Engineer: The target is a DUF1905 domain-containing protein: MSEIVRFAAPLLHWELGDFAGLGYVSITGEAEEAIRGHELMRRLELGKRRGFGSVKVNVSLGDSRWSTSVFPQKEGGWFLPVKKAIQRAEGLEEGDLLEIELELL

The starting binder is a nanobody: QLQLVESGGGLVQAGGSMRLSCAASGSILNDEMGWHRQAPGKQRELVAAIVYGLTNYDDSVKGRFTISRDNTKNTVYLQMNSLKVEDTAVYYCAREDASSPYARYWGQGTQVTVSS

This is the structural model for those sequences.
Amino acid sequence: MSEIVRFAAPLLHWELGDFAGLGYVSITGEAEEAIRGHELMRRLELGKRRGFGSVKVNVSLGDSRWSTSVFPQKEGGWFLPVKKAIQRAEGLEEGDLLEIELELL
Amino acid sequence: QLQLVESGGGLVQAGGSMRLSCAASGSILNDEMGWHRQAPGKQRELVAAIVYGLTNYDDSVKGRFTISRDNTKNTVYLQMNSLKVEDTAVYYCAREDASSPYARYWGQGTQVTVSS
């Protein structure tokens, strides 16, 4: 049985560089803690993790379903990319509150 | 098949600088890219990682190394300044496809040797 995390967060956009207009959400609070606990448990079960410390997820947002990773941020929390194609398919704009379900893998 | 080709390694004196490059055979826009290194007798360890505009560095290289990417050339760089003898290792480029949870690709590695 896979761990499911549900939360809401605003869509943010990068303003500069090659990623201008790409979207993401920052995951904090209770959802952040759940993802951190999942990552720690996997690391303990499978030995030390050496990559980026990311967690693979299946994402549900509106009618869209896709796989990606959430990445740890230096100041705490996790970052979830939301590609332009998803933003277009779901009619999203910066600042929209997104209701997201993650299946932690 | 995805390929990663590292270049730029070699011999450098302590205190010197070196820039490593990693050319990928496809778009890296949405991928986790990183540099790892393996010194003789040690396990491979993360040096620096970049995903979108976010970076992460091992504490031992913070302030001395900079990871960057050029998405139009599908190339990731590692600028290494103030090199120390303990930075001597084989440096590997790593790529993790975000849409495939367990697909990780490695380059062949490039040797960096720092002499005192």
């Amino acid at each position: 049985m896979s761990e499911i995390v549900r939360f809401a967060a605003p869509l943010l956009h990068w303003e500069l560089g090659d990623f201008a207009g790409l979207g993401y959400v920052s995951i904090t609070g209770e959802a952040e803690e759940a993802i951190r606990g999942h990552e720690l448990m996997r690391r303990l079960e499978l030995g030390k993790r050496r990559g980026f410390g990311s967690v693979k997820v299946n994402v549900s947002l509106g009618d869209s379903r896709w796989s990606t990773s959430v990445f740890p941020q230096k100041e705490g929390g996790w970052f979830l990319p939301v590609k332009k194609a998803i933003q277009r398919a779901e009619g999203l704009e910066e600042g929209d509150l997104l209701e997201i379900e993650l299946e932690l893998l | 098949q995805l390929q990663l080709v590292e270049s730029g390694g070699g011999l450098v004196q302590a205190g010197g600088s070196m820039r490593l490059s990693c050319a990928a055979s496809g778009s890296i826009l949405n991928d986790e890219m990183g540099w790892h290194r393996q010194a003789p007798g040690k396990q491979r360890e993360l040096v620096a990682a970049i995903v979108y505009g976010l970076t992460n560095y091992d504490d031992s290289v913070k302030g001395r190394f900079t990871i960057s990417r050029d998405n139009t050339k599908n190339t990731v760089y590692l600028q290494m300044n103030s090199l120390k003898v303990e930075d001597t290792a084989v440096y590997y480029c790593a790529r993790e496809d975000a849409s495939s949870p367990y697909a990780r690709y490695w380059g062949q590695g490039t040797q960096v040797t720092v002499s005192s």

Analyst: Nothing here is measured; every structure and every effect on binding is a model's prediction.

Engineer: Numbering each chain sequentially, does arginine in place of the binder's Asn56 make binding tighter or looser?

Analyst: Neither; it is predicted to bind about as well. In CDR2, asparagine only grazes the target's Phe52. Arginine rests against that ring but also nears the target's Arg49, so repulsion may offset the added contact. The starting design remains the running best.

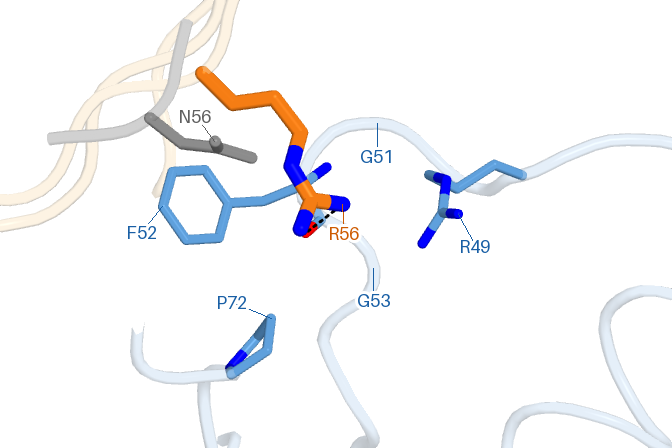
Arginine (orange) in place of Asn56 (gray), with target residues in blue, including Arg49 and Phe52. Only one of the repeated predictions is pictured each time, with dashes for its possible hydrogen bonds; the discussion ignores those that don't recur across predictions.

Engineer: Glutamate in place of Val51, with aspartate in place of Glu96, would impair recognition. True?

Analyst: True, predicted recognition is severely impaired, and no reliable pose emerges. Val51 lies against the target's Phe71, and Glu96 forms a salt bridge with its Lys56. Burying a charge or shortening the acid's reach could each hurt, but this variant cannot separate them.

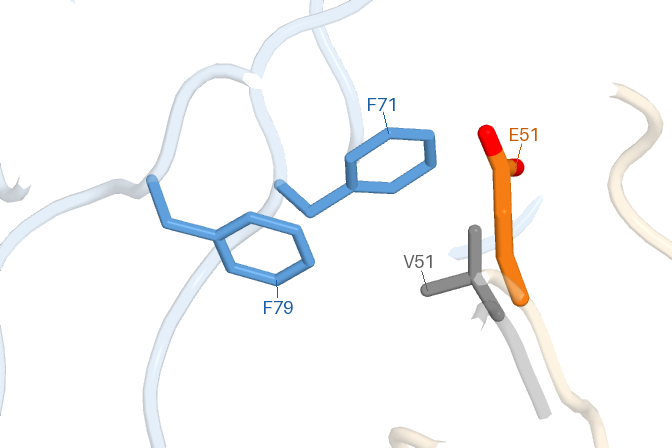
Glutamate in place of Val51, with the target's Phe71 and Phe79.

Engineer: Is the variant with valine in place of Ala98 going to bind worse?

Analyst: No, it is predicted to bind better and becomes the running best. In CDR3, alanine merely brushes the target strand from Ser67 to Ser69. Valine reaches the target's Phe71 and pairs backbone to backbone with Ser69. Its branched side chain favors an extended backbone, which may encourage that pairing.

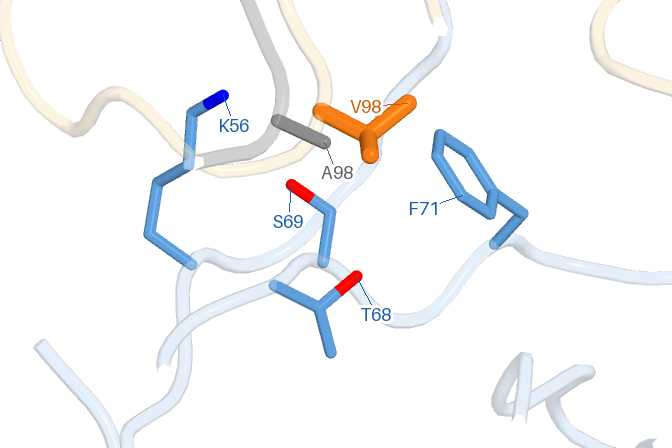
Valine in place of Ala98, with the target's Lys56, Thr68, Ser69 and Phe71.

Engineer: Sort arginine in place of Ser100: stronger binder, weaker binder or no change?

Analyst: Stronger binder, by prediction, so it joins Val98 in the running best. Serine and arginine both hydrogen-bond through their backbone to the target's Lys56, so the contacts do not explain the gain.

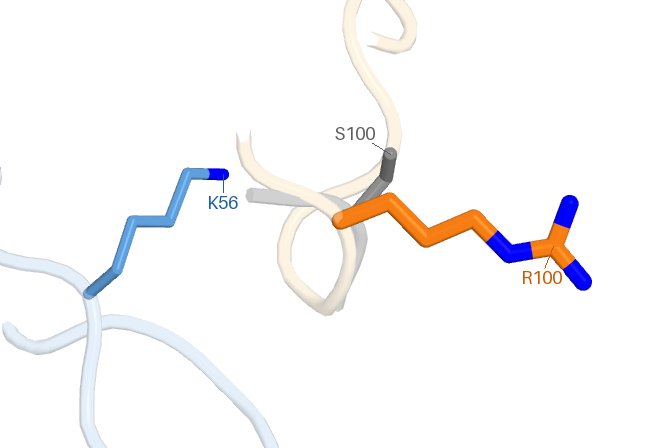
Arginine in place of Ser100, with the target's Lys56.

Engineer: I only have budget for improvements. Does isoleucine in place of Val51, with phenylalanine in place of Val98, qualify?

Analyst: It doesn't; predicted binding drops sharply, and the binder cannot be placed with confidence. Both valines touch the target's Phe71, while Val51 also meets its Phe52 and Val98 bonds to its Ser69. Larger side chains may crowd this patch, though neither mutation can be blamed individually.

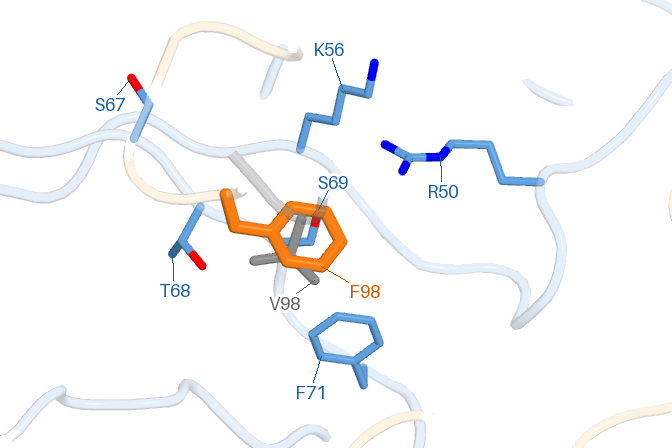
Phenylalanine in place of Val98, with target residues including Lys56, Ser69 and Phe71.

Engineer: With just leucine in place of Val51, is binding tighter or looser than for the running best?

Analyst: Far looser, the model says. Leucine touches the target's Phe52 and Phe71 just as valine does, so the contacts offer no explanation. Its extra length and different branching may fit those rings poorly.

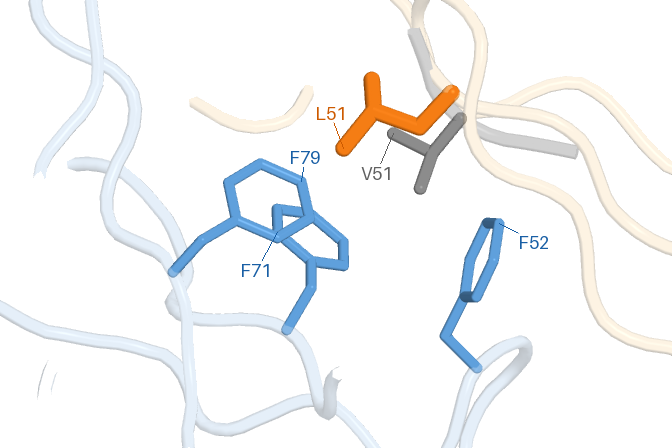
Leucine in place of Val51, with the target's Phe52, Phe71 and Phe79.

Engineer: Tyrosine in place of Ala49 would impair recognition. True?

Analyst: True, recognition is predicted to suffer. Tyrosine keeps alanine's contact with the target's Phe52, and the binder's Leu46 gains one. However, the binder's Val51 and Leu54 lose touch with that residue, and Glu32 loses its hydrogen bond to it. The added bulk seems to displace Phe52.

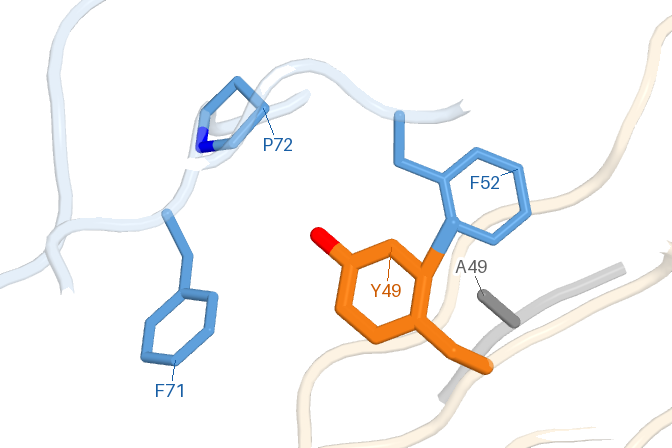
Tyrosine in place of Ala49, with the target's Phe52, Phe71 and Pro72.

Engineer: Is the variant with arginine in place of the binder's Gly53 going to bind worse?

Analyst: Yes, worse in the prediction. This CDR2 glycine skims the target's Trp14 and Phe19, whereas arginine lies against both and hydrogen-bonds to the target backbone at Leu16. Those gains do not explain the loss. Perhaps the turn needs backbone angles that glycine adopts more easily.

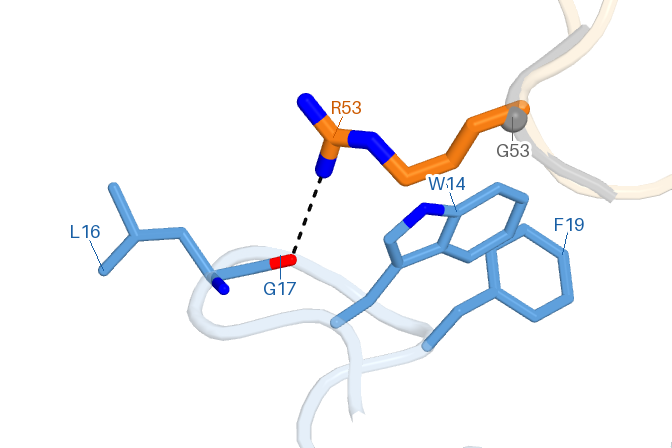
Arginine in place of Gly53, with the target's Trp14, Leu16, Gly17 and Phe19.

Engineer: Which bin for leucine in place of Glu32: stronger, weaker or unchanged?

Analyst: Much weaker, as computed, with no dependable pose. This CDR1 glutamate touches the target's Phe52 and hydrogen-bonds to its backbone. Leucine's side chain cannot make that bond, which may be what positions the target loop.

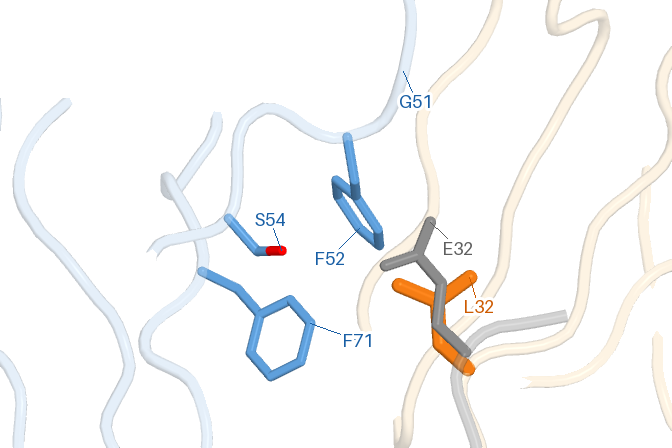
Leucine in place of Glu32, with the target's Gly51, Phe52, Ser54 and Phe71.

Engineer: Does arginine in place of Asn56, now on the current running best, qualify for my budget?

Analyst: It qualifies; predicted binding goes up, and the mutation is kept. Asparagine by now rests against the target's Phe52. Arginine preserves that contact and adds hydrogen bonds to the target backbone at Gly51 and Phe52. The same mutation is neutral without Val98 and Arg100, so these may seat the binder where arginine can reach that backbone.

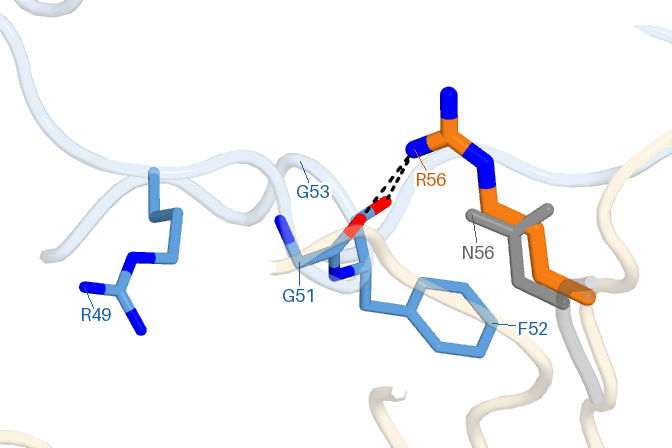
Arginine in place of Asn56, with the target's Arg49, Gly51, Phe52 and Gly53.

Engineer: Does arginine in place of Leu54 tighten or loosen binding?

Analyst: It is predicted to loosen it greatly. This CDR2 leucine sits among the target's Trp14, Phe52 and Phe79. Arginine retains the phenylalanines but loses Trp14, and its charge is probably costly to bury among those rings.

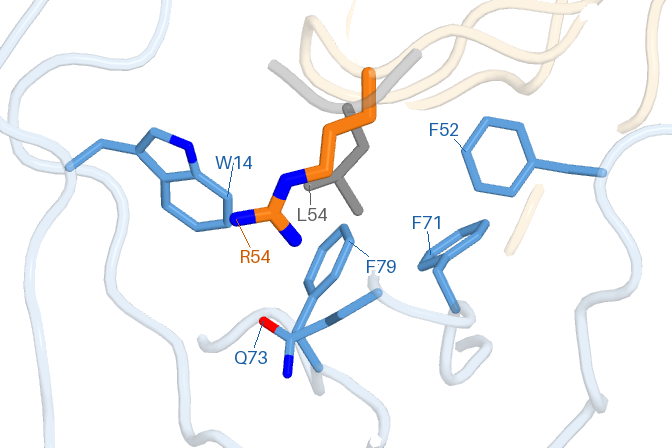
Arginine in place of Leu54, with target residues including Trp14, Phe52 and Phe79.

Engineer: Aspartate in place of Arg100 would impair recognition. True?

Analyst: True, and badly, according to the model. The backbone hydrogen bond to the target's Lys56 disappears, and the binder's Tyr102 also lets go of that lysine, although Pro101 gains contacts. An acid might seem suited to a nearby lysine, but serine and arginine both keep the bond, suggesting that loop shape matters more here than charge pairing.

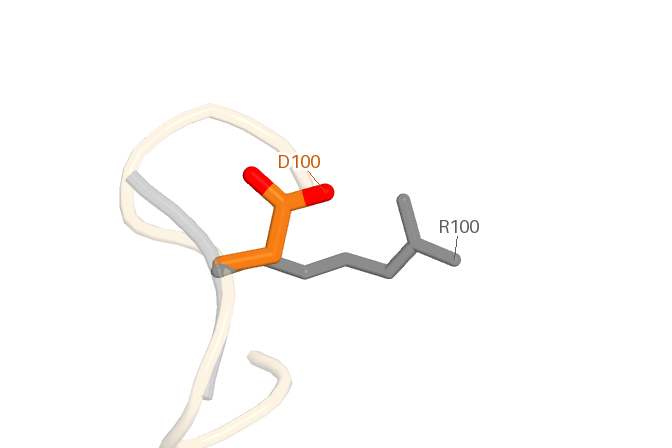
Aspartate in place of Arg100, with no target residue close enough to draw.

Engineer: Is the variant with phenylalanine in place of Ala49 going to bind worse?

Analyst: Yes, it is expected to bind far worse. Like tyrosine, it touches the target's Phe52 at the expense of the binder's Glu32 hydrogen bond and the Val51 and Leu54 contacts there. New interactions elsewhere, including a salt bridge from Glu96 to the target's Arg50, do not compensate. Both rings hurt, which points to size as the problem.

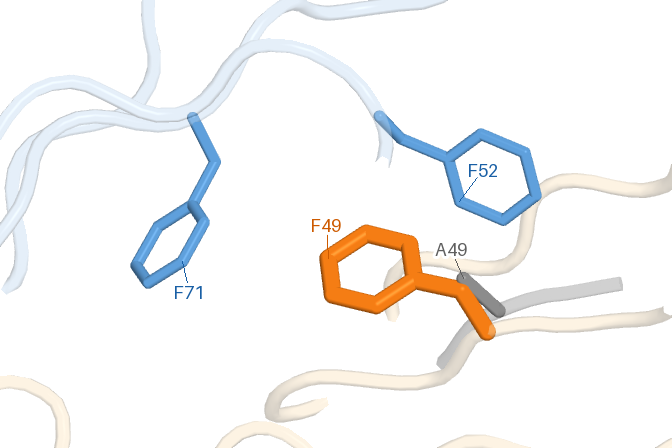
Phenylalanine in place of Ala49, with the target's Phe52 and Phe71.

Engineer: Sort methionine in place of Val51: stronger, weaker or no change?

Analyst: A far weaker predicted binder. Valine's fit against the target's Phe52 and Phe71 gives way to an uncertain pose. Together with the leucine result, this suggests that even a flexible hydrophobic side chain can be too long here.

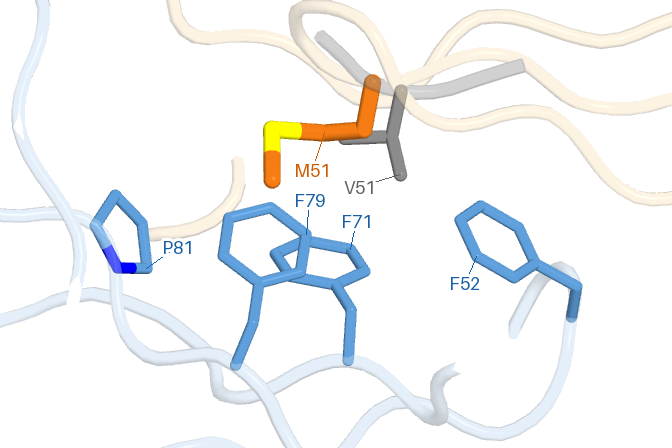
Methionine in place of Val51, with the target's Phe52, Phe71, Phe79 and Pro81.

Engineer: Does leucine in place of Pro101 earn a place in the budget?

Analyst: It doesn't; computed binding falls steeply. Neither residue makes much contact with the target. Yet hydrogen bonds vanish elsewhere: the binder's Val98 loses its backbone pairing with the target's Ser69, Asp97 its bond to the target's Lys56, and Arg56 its bond to the target's Phe52. Proline's rigidity probably holds CDR3 in shape.

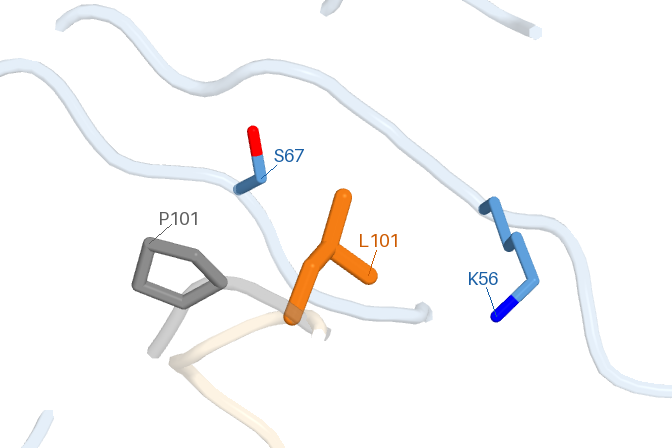
Leucine in place of Pro101, with the old binder laid onto the new pose beside the target's Lys56 and Ser67.

Engineer: With glutamate in place of Ser99 and tyrosine in place of Arg104, is binding tighter or looser?

Analyst: Tighter, by prediction, and both are kept. The old residues hardly reach the target. Glu99 now meets the target's Thr68 and forms a salt bridge with its Lys83, while Tyr104 leans on its Arg50. The binder's Glu96 also gains a salt bridge to Arg50, and Tyr102 a hydrogen bond to the target's Arg42. Adding an acid and removing a positive charge plausibly suits this basic surface, but neither mutation can be credited alone.

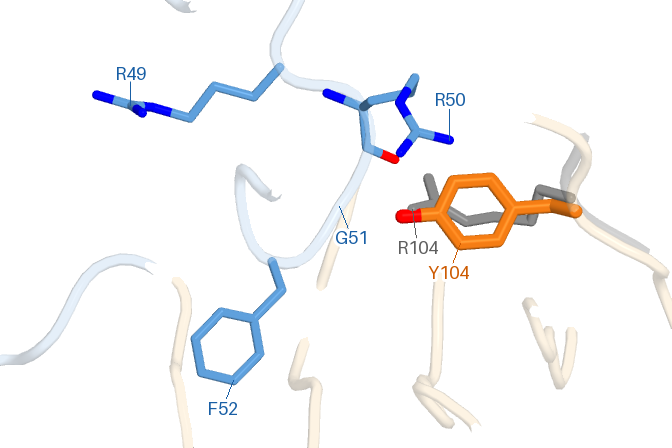
Tyrosine in place of Arg104, with the target's Arg49, Arg50, Gly51 and Phe52.

Engineer: Which design is best overall?

Analyst: The one carrying Arg56, Val98, Glu99, Arg100 and Tyr104. It is predicted to bind far better than the start, with a confidently modelled interface.

Its sequence is: QLQLVESGGGLVQAGGSMRLSCAASGSILNDEMGWHRQAPGKQRELVAAIVYGLTRYDDSVKGRFTISRDNTKNTVYLQMNSLKVEDTAVYYCAREDVERPYAYYWGQGTQVTVSS

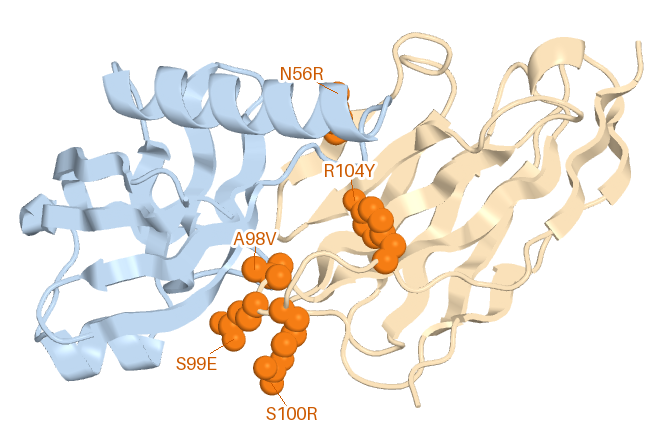
The whole final complex, with the target pale blue, the binder pale orange and the side chains that differ from the start as orange spheres.

Engineer: What does this target want from a binder?

Analyst: The predictions favor a close fit to its aromatic patch. On the binder, that means small Ala49, compact Val51 and hydrophobic Leu54 around the target's Phe52, with Tyr52 against its Phe19 and Phe79 and glycine kept at binder position 53. The binder's Glu32 and, given a suitable CDR3, Arg56 supply polar side chains that bond to the target's loop backbone.

In CDR3, they favor Val98 pairing with the target's Ser69, arginine at 100 and proline at 101. Glu96, Glu99, Tyr102 and Tyr104 offer acids and rings to the target's lysines and arginines, though Glu99 and Tyr104 are supported only as a pair.

They disfavor rings at binder position 49, longer side chains at 51, arginine at 53 or 54, aspartate at 100, and leucine at 32 or 101.